The target was an ABM domain-containing protein from Actinomycetes.

Target sequence: MDRPCTLTSWRVLPGQVDAFLDTARQLAEVLRQLPGAPGNLTLIQSVEDPAVFHSIGWFHSEGELEAMRRDTAARQLLEHLVTLSAECRPSAHRVIYPDR

Starting nanobody, numbered sequentially rather than by an antibody scheme: QVQLQESGGGLVQAGGSLRLSCAASGRIEDFDVMGWYRQAPGKERELVATISRSGITHYADSVRGRFTIARDNAKNTVYLQMNSLNPEDTAVYYCNALRIGEDGTRVTFYWGQGTQVTVSS

The predicted pose of the binder on its target:
């Protein structure tokens, strides 16, 4: 019923945006390949500050979110995104207004 | 409260080597990633090298093959071995550690005060 999602805000280090985007693309590919727990990753960039990004992870259940957190490849890519950033603020949410 | 203390910086001639150390006041296996960043005068801070809790390393392209990051959990210390140094490596080097909360709702960064590395021609 209430699907979990994650919202993470990032400020990417100067000169590291290309590496950040490449790493995020790899993470999205890993999430799509997770057995029994496929996730979607949406990444948006601020038009006002090109170093600022927001990522939204979509999951079907808390169990699938936890499976992503235990996946070695996903964890390594997430850690790398953090190292490329000056700031990283994750938060967990529930979907309130309907998704199709 | 976690404190990181760098040591091993100094003056060295081009082609030389230095080993930086970063001692943590707590257990380093409690951090998800530790690493080194550097900032030269008039330049932006850049990533140099990182090592994860599981031992996975990453290096900036400018230092790959010359620098090696390693950890010693028993001594709560992370090292940066810097070989084949050149003047472009001159910078203040900062130790960094980060912790990602188990539920994914918190990321905490810890920084050392920095140690100067100067490479003369």
């Amino acid at each position: 019923m209430d699907r979990p999602c994650t919202l993470t805000s990032w400020r990417v280090l100067p000169g590291q945006v290309d590496a950040f985007l490449d790493t995020a693309r790899q993470l999205a590919e890993v999430l799509r390949q997770l057995p029994g727990a496929p996730g979607n990753l949406t990444l948006i960039q601020s038009v006002e500050d090109p170093a600022v990004f927001h990522s939204i992870g979509w999951f079907h259940s808390e169990g699938e979110l936890e499976a992503m957190r235990r996946d070695t490849a996903a964890r390594q890519l997430l850690e790398h995104l953090v190292t490329l950033s000056a700031e990283c603020r994750p938060s967990a949410h529930r979907v309130i207004y309907p998704d199709r | 409260q976690v404190q990181l203390q760098e040591s091993g910086g100094g003056l060295v001639q081009a082609g030389g080597s230095l080993r930086l150390s970063c001692a943590a006041s707590g257990r380093i296996e409690d951090f998800d990633v530790m690493g080194w960043y550097r900032q030269a005068p008039g330049k932006e801070r850049e990533l140099v090298a990182t090592i994860s809790r599981s031992g996975i390393t990453h290096y900036a392209d400018s230092v790959r093959g010359r620098f090696t990051i390693a950890r010693d959990n028993a001594k709560n210390t992370v090292y940066l071995q810097m070989n084949s140094l050149n003047p472009e490596d001159t910078a203040v080097y900062y130790c960094n550690a980060l912790r990602i909360g188990e539920d994914g709702t918190r990321v905490t960064f810890y920084w050392g005060q920095g140690t100067q590395v100067t490479v003369s021609s």

All structures and effects on binding described here were computed, not measured.

## Variant 1

The binder received serine in place of Thr105 and proline in place of Phe109, and a large impairment of binding was predicted. In this CDR3 loop, Thr105 had only grazed target Pro90 and Ala92, while Phe109 had rested on target Val82. The variant could not be placed reliably. Proline removes the aromatic ring and constrains the backbone, but its effect was not isolated.

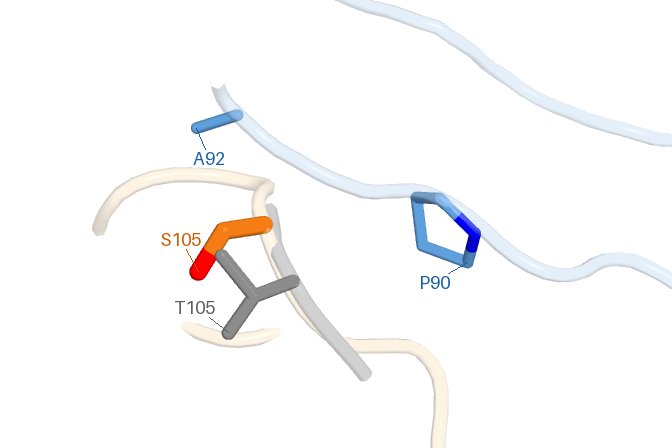
Serine in place of Thr105 near target Pro90 and Ala92, with the old side chain gray, the new one orange and target residues blue. Throughout, dashed lines are the polar contacts of just the one model drawn; the text counts only contacts that most of the models share.

## Variant 2

Threonine in place of Ser52 with glutamine in place of Asp103 made for a much worse predicted binder. Ser52, in CDR2, had brushed target Glu79, and Asp103, in CDR3, had formed a backbone hydrogen bond with target Arg69. No dependable pose emerged. Losing a negative charge near that arginine may have contributed.

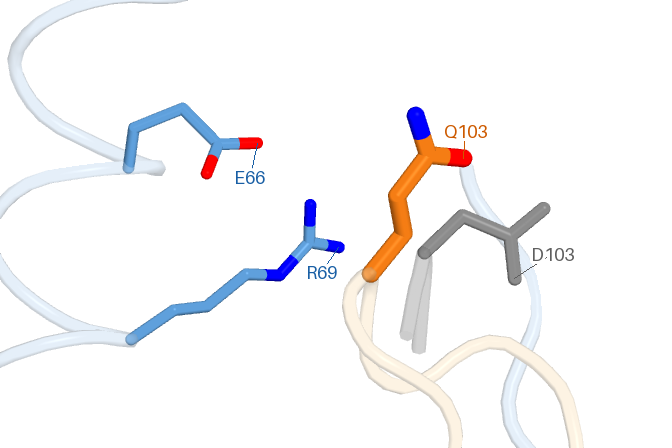
Glutamine in place of Asp103, with target Glu66 and Arg69.

## Variant 3

The variant with leucine in place of Val33 and threonine in place of Val107 was predicted to bind far less strongly. Val33, in CDR1, had lain against target Glu79 and Thr83, and Val107 against target Pro90. The new pose was uncertain, so either added bulk or added polarity could have been responsible.

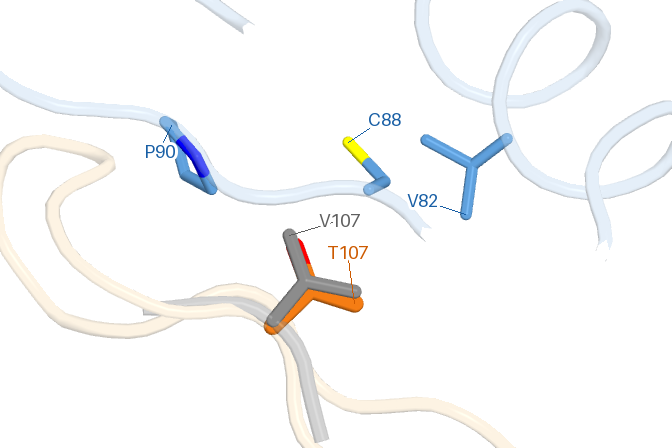
Threonine in place of Val107, overlaid on the earlier pose, with target Val82, Cys88 and Pro90.

## Variant 4

As modelled, isoleucine in place of Asp32 and arginine in place of Thr105 left the binder holding the target much less tightly. Asp32, in CDR1, had sat near the like charge of target Glu79. Removing that charge did not suffice in this pairing, and the complex was too uncertain to show why.

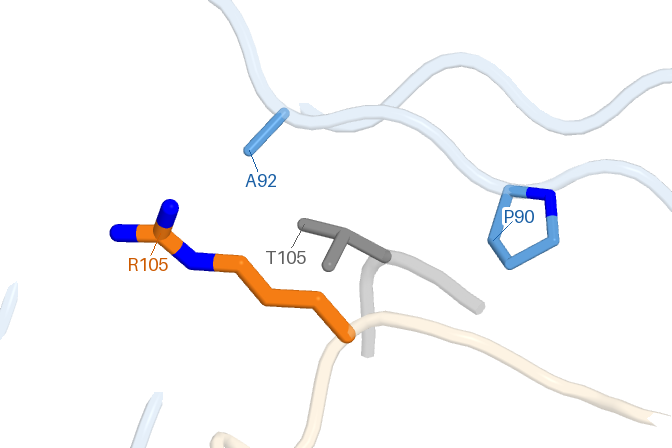
Arginine in place of Thr105, overlaid on the earlier pose, with target Pro90 and Ala92.

## Variant 5

With alanine in place of Asp32 and isoleucine in place of Thr105, the predicted bond with the target was far weaker than in the template, still the starting design. Both replacements exchanged polar side chains for nonpolar ones, but without a trustworthy pose neither could be singled out.

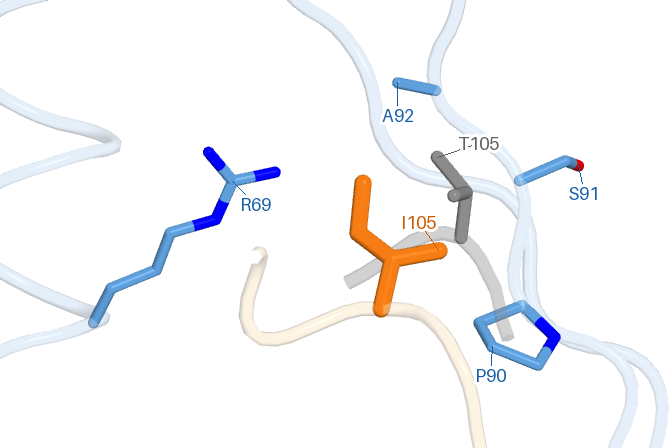
Isoleucine in place of Thr105, with target Arg69, Pro90, Ser91 and Ala92.

## Variant 6

The binder was given methionine in place of Thr105, methionine in place of Val107 and tyrosine in place of Phe109, and predicted binding fell sharply. All were larger than the residues that had faced target Val82, Pro90 and Ala92. Crowding was one possibility, though no clear binding arrangement was found.

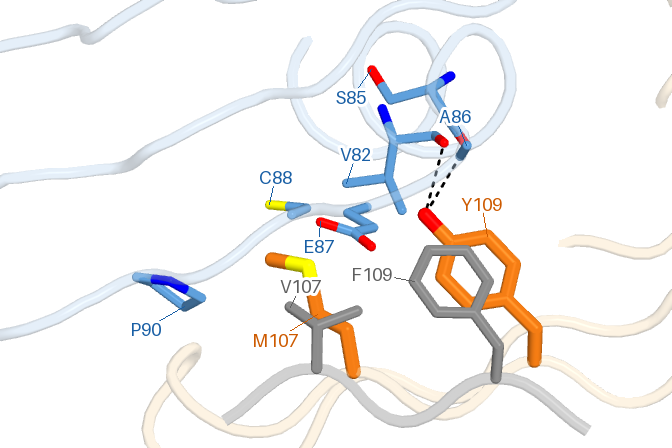
Tyrosine in place of Phe109 and methionine in place of Val107, with target Val82, Ser85 to Cys88, and Pro90.

## Variant 7

Glutamine in place of Gly104 made for a much better predicted binder. Glycine had only skimmed target Arg69 and Pro90, whereas glutamine reached target Leu78, presumably filling space beside that helix. Elsewhere, binder Tyr37 met target Leu13, binder Leu47 met target Thr83, and binder Gly101 gained a backbone hydrogen bond with target Arg75. This suggested that the whole binder had seated more closely. The variant became the template.

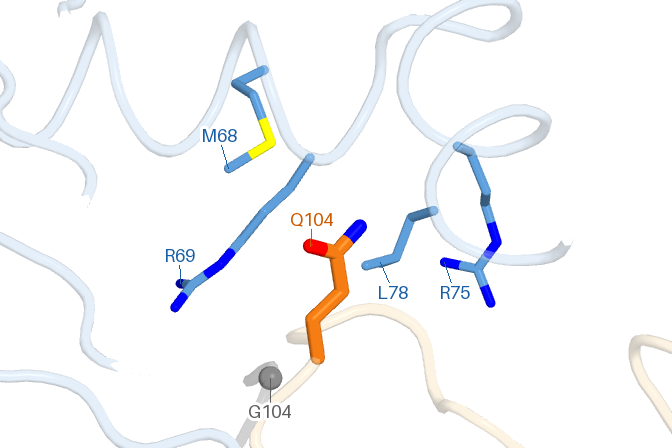
Glutamine in place of Gly104, with target Met68, Arg69, Arg75 and Leu78.

## Variant 8

The variant with asparagine in place of Asp32 and glutamate in place of Arg106 was predicted to bind more strongly. Asp32 had a salt bridge with target Arg75 but remained near the negative target Glu79. Neutral asparagine gave up the bridge, settled against Glu79 and hydrogen-bonded to it, plausibly turning repulsion into attraction. Binder position 106 stayed marginal to target Pro90, and binder Gly101 lost its hydrogen bond. Both replacements were kept, with their shares of the gain unresolved.

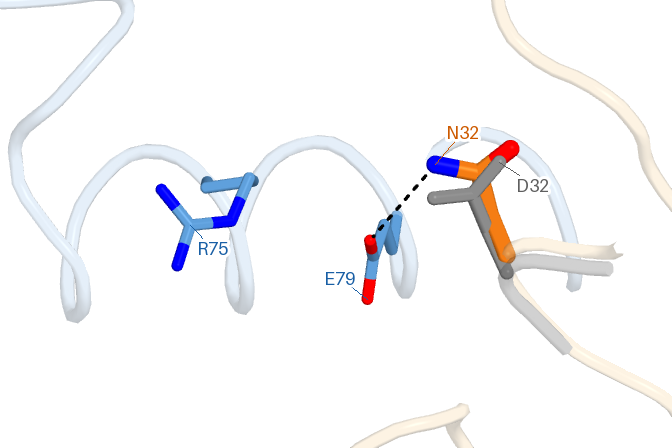
Asparagine in place of Asp32, with target Arg75 and Glu79.

## Variant 9

Threonine in place of Ser52 and glutamate in place of Asp103 were expected to leave the binder attached less tightly. The light touch on target Glu79 and the backbone hydrogen bond with target Arg69 both persisted, so the contacts did not explain the decline. The template was retained.

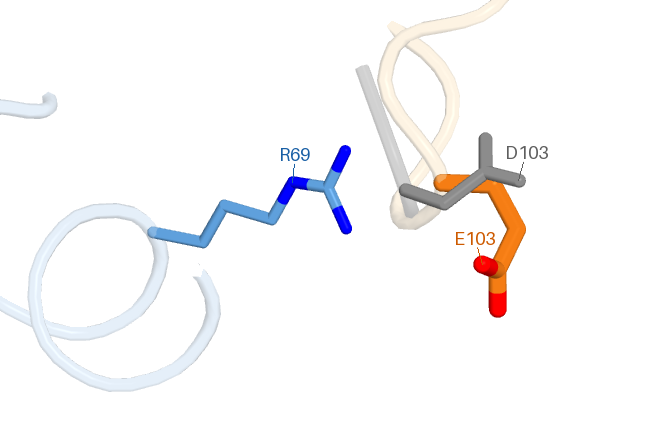
Glutamate in place of Asp103, with target Arg69.

## Variant 10

With isoleucine in place of Thr50, proline in place of Ser54 and valine in place of Ile100, predicted binding was far weaker than in the template. Thr50 had pressed on target Thr83, Ser54 had grazed target Gln76, and Ile100 had leaned on target Glu79. The variant had no reliable pose, leaving lost polarity, a constrained CDR2 and a shorter CDR3 side chain as possible causes.

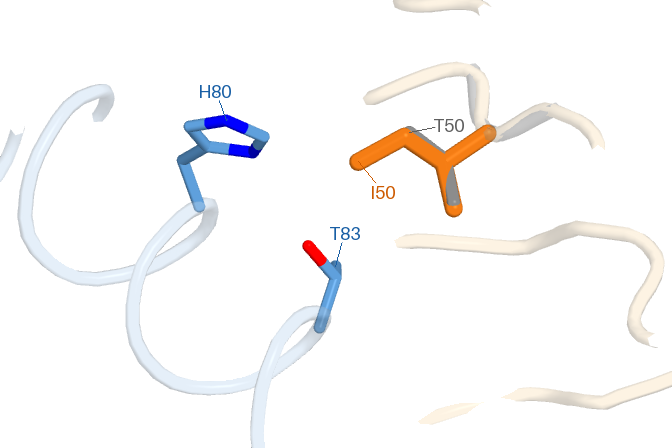
Isoleucine in place of Thr50, overlaid on the earlier pose, with target His80 and Thr83.

## Variant 11

The binder took phenylalanine in place of Glu29, serine in place of Asp30 and isoleucine in place of Leu98, and enhanced binding was predicted. Neither CDR1 position contacted the target consistently, before or after. In CDR3, leucine had touched target Val82, while isoleucine also covered target Thr83, perhaps because it branches nearer the backbone. Binder Asn32 lost its hydrogen bond to target Glu79. The replacements, untested separately, all entered the template.

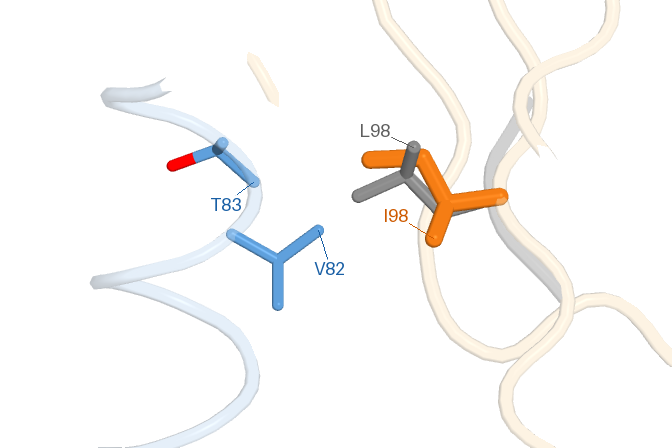
Isoleucine in place of Leu98, with target Val82 and Thr83.

## Variant 12

Phenylalanine in place of Val33 with glycine in place of Ser54 made for a much worse predicted binder. The ring kept valine's contacts with target Glu79 and Thr83, while glycine lost the slight touch on target Gln76. Binder Ile100 gained target Val82, but binder Leu47, His58 and Gln104 parted from target Thr83, His80 and Arg69, respectively. The bulky ring may have pushed the surfaces apart. The template stood.

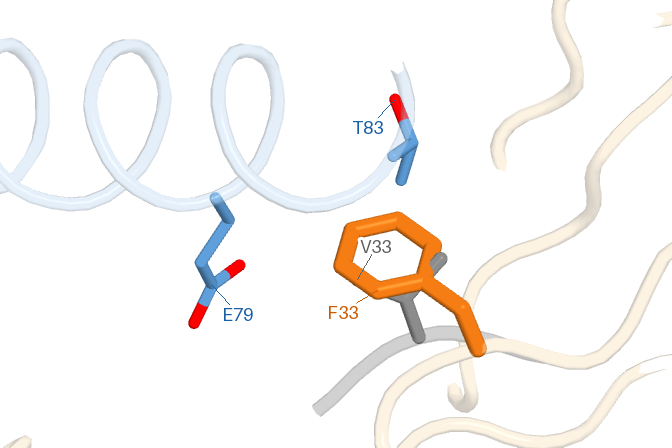
Phenylalanine in place of Val33, with target Glu79 and Thr83.

## Variant 13

The variant with valine in place of Thr50 was computed to bind far less strongly. Valine still met target Thr83, and binder Asn32 regained its hydrogen bond, though binder Phe109 lost target Glu87. Since valine resembles threonine in shape, the missing hydroxyl seemed important, although no hydrogen bond from it to the target was seen. Threonine stayed.

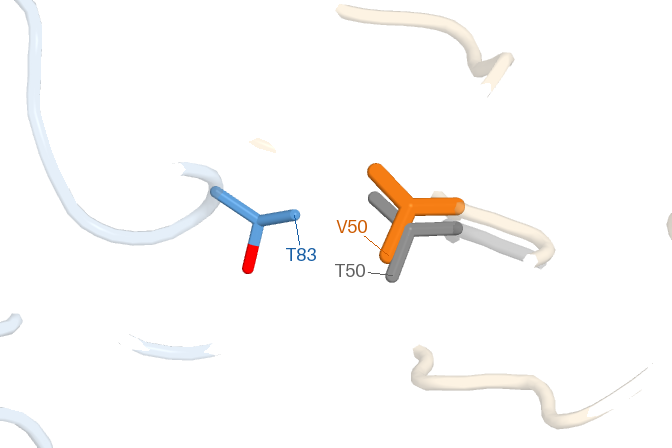
Valine in place of Thr50, with target Thr83.

## Variant 14

As modelled, threonine in place of Asn32, alanine in place of Ile56 and arginine in place of His58 left the binder gripping less tightly. They kept the same contacts with target Glu79, Gln76 and His80, respectively, and binder Ile100 gained target Val82. The contacts gave no clear reason for the loss, and none of the replacements was kept.

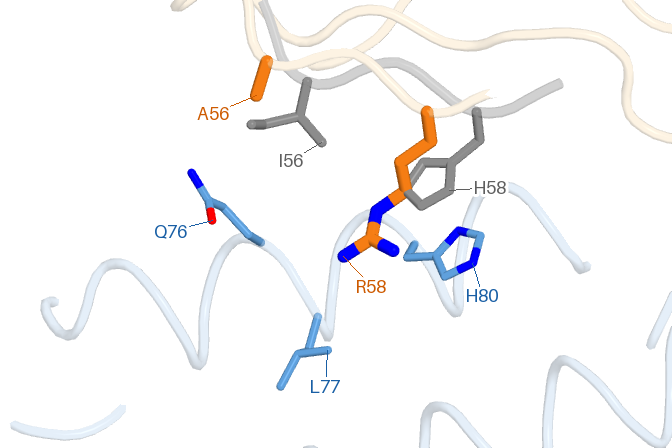
Arginine in place of His58 and alanine in place of Ile56, with target Gln76, Leu77 and His80.

## Variant 15

With aspartate in place of Ser54 and serine in place of Gly101, the predicted bond with the target was stronger than in the template. Where Ser54 had just reached target Gln76, aspartate formed a salt bridge with target Arg75, whose earlier partner, binder Asp32, was gone. Ser101, like the glycine, made no lasting contact. Binder Asn32 recovered its hydrogen bond to target Glu79, and binder Ile56 closed on target Gln76. The bridge was a likely contributor, though not isolated, and both replacements were carried forward.

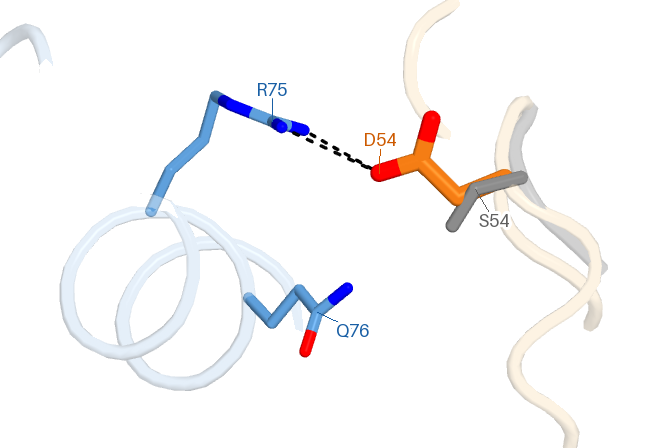
Aspartate in place of Ser54, with target Arg75 and Gln76.

## Variant 16

The binder was changed to carry serine in place of Asn32, isoleucine in place of Val33 and valine in place of Ile100, and impaired binding was predicted. Isoleucine preserved the contacts with target Glu79 and Thr83. However, Ser32 lost the hydrogen bond and scarcely reached Glu79, and Val100 no longer held against it. The shorter side chains apparently left this glutamate poorly covered. The template was unchanged.

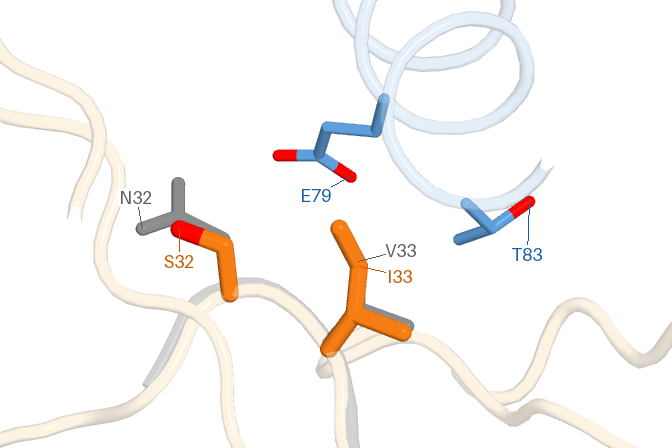
Isoleucine in place of Val33 and serine in place of Asn32, with target Glu79 and Thr83.

## Variant 17

Leucine in place of Thr50 made for a much worse predicted binder. It still touched target Thr83, but binder Val33, Glu44 and Leu47 lost target Glu79, Pro14 and Thr83, respectively, and binder Arg53 approached the like charge of target Arg75. Extra bulk may have shifted the binder, but valine had also fared badly, pointing to the lost hydroxyl as a shared cause. The replacement was dropped.

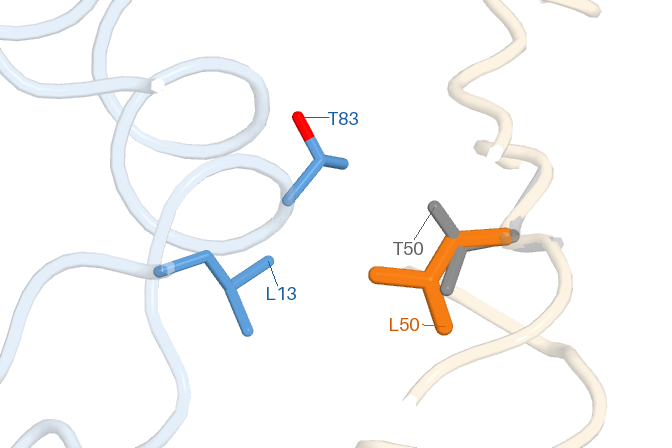
Leucine in place of Thr50, with the old binder overlaid on the new pose and target Leu13 and Thr83 shown.

## The resulting design

Variant 15 was the best overall, with a confidently modelled interface and far better predicted binding than the starting nanobody. It carried the binder replacements Phe29, Ser30, Asn32, Asp54, Ile98, Ser101, Gln104 and Glu106.

Final sequence: QVQLQESGGGLVQAGGSLRLSCAASGRIFSFNVMGWYRQAPGKERELVATISRDGITHYADSVRGRFTIARDNAKNTVYLQMNSLNPEDTAVYYCNAIRISEDQTEVTFYWGQGTQVTVSS

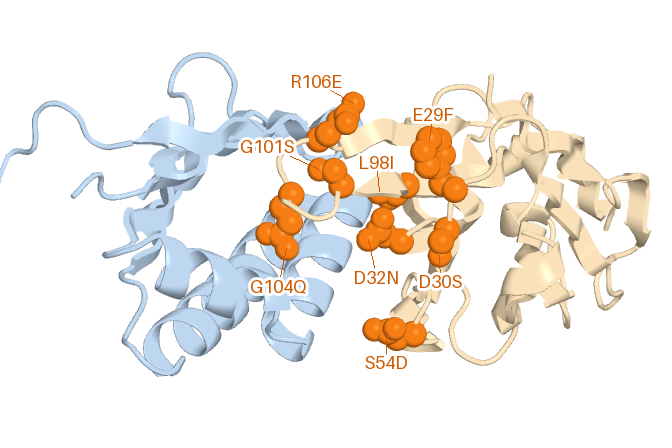
The final complex, with the target pale blue, the binder pale orange and side chains that differ from the start as orange spheres.

## What the predictions favored

The interface centred on the target helix from Arg75 to Thr83. The predictions favored an acidic partner for target Arg75, as in binder Asp54, and a neutral hydrogen-bond donor for target Glu79, as in binder Asn32, flanked by Val33 and Ile100. Target Leu78 suited a side chain with reach at binder position 104, where glutamine gave the only gain traced to a single replacement.

They also favored nonpolar cover from binder Ile98, Val107 and Phe109 across target Val82, Thr83 and the strand from Glu87 to Pro90, and small, polar binder Thr50 against target Thr83. Binder Tyr37 hydrogen-bonded to the backbone of target Thr83, and binder Asp103 kept its backbone hydrogen bond with target Arg69.

The clearest thing to avoid was a nonpolar replacement for binder Thr50. Less certainly, because they came with other changes, the predictions disfavored extra bulk at binder position 33, shorter side chains or negative charge facing target Glu79, and proline at binder positions 54 and 109.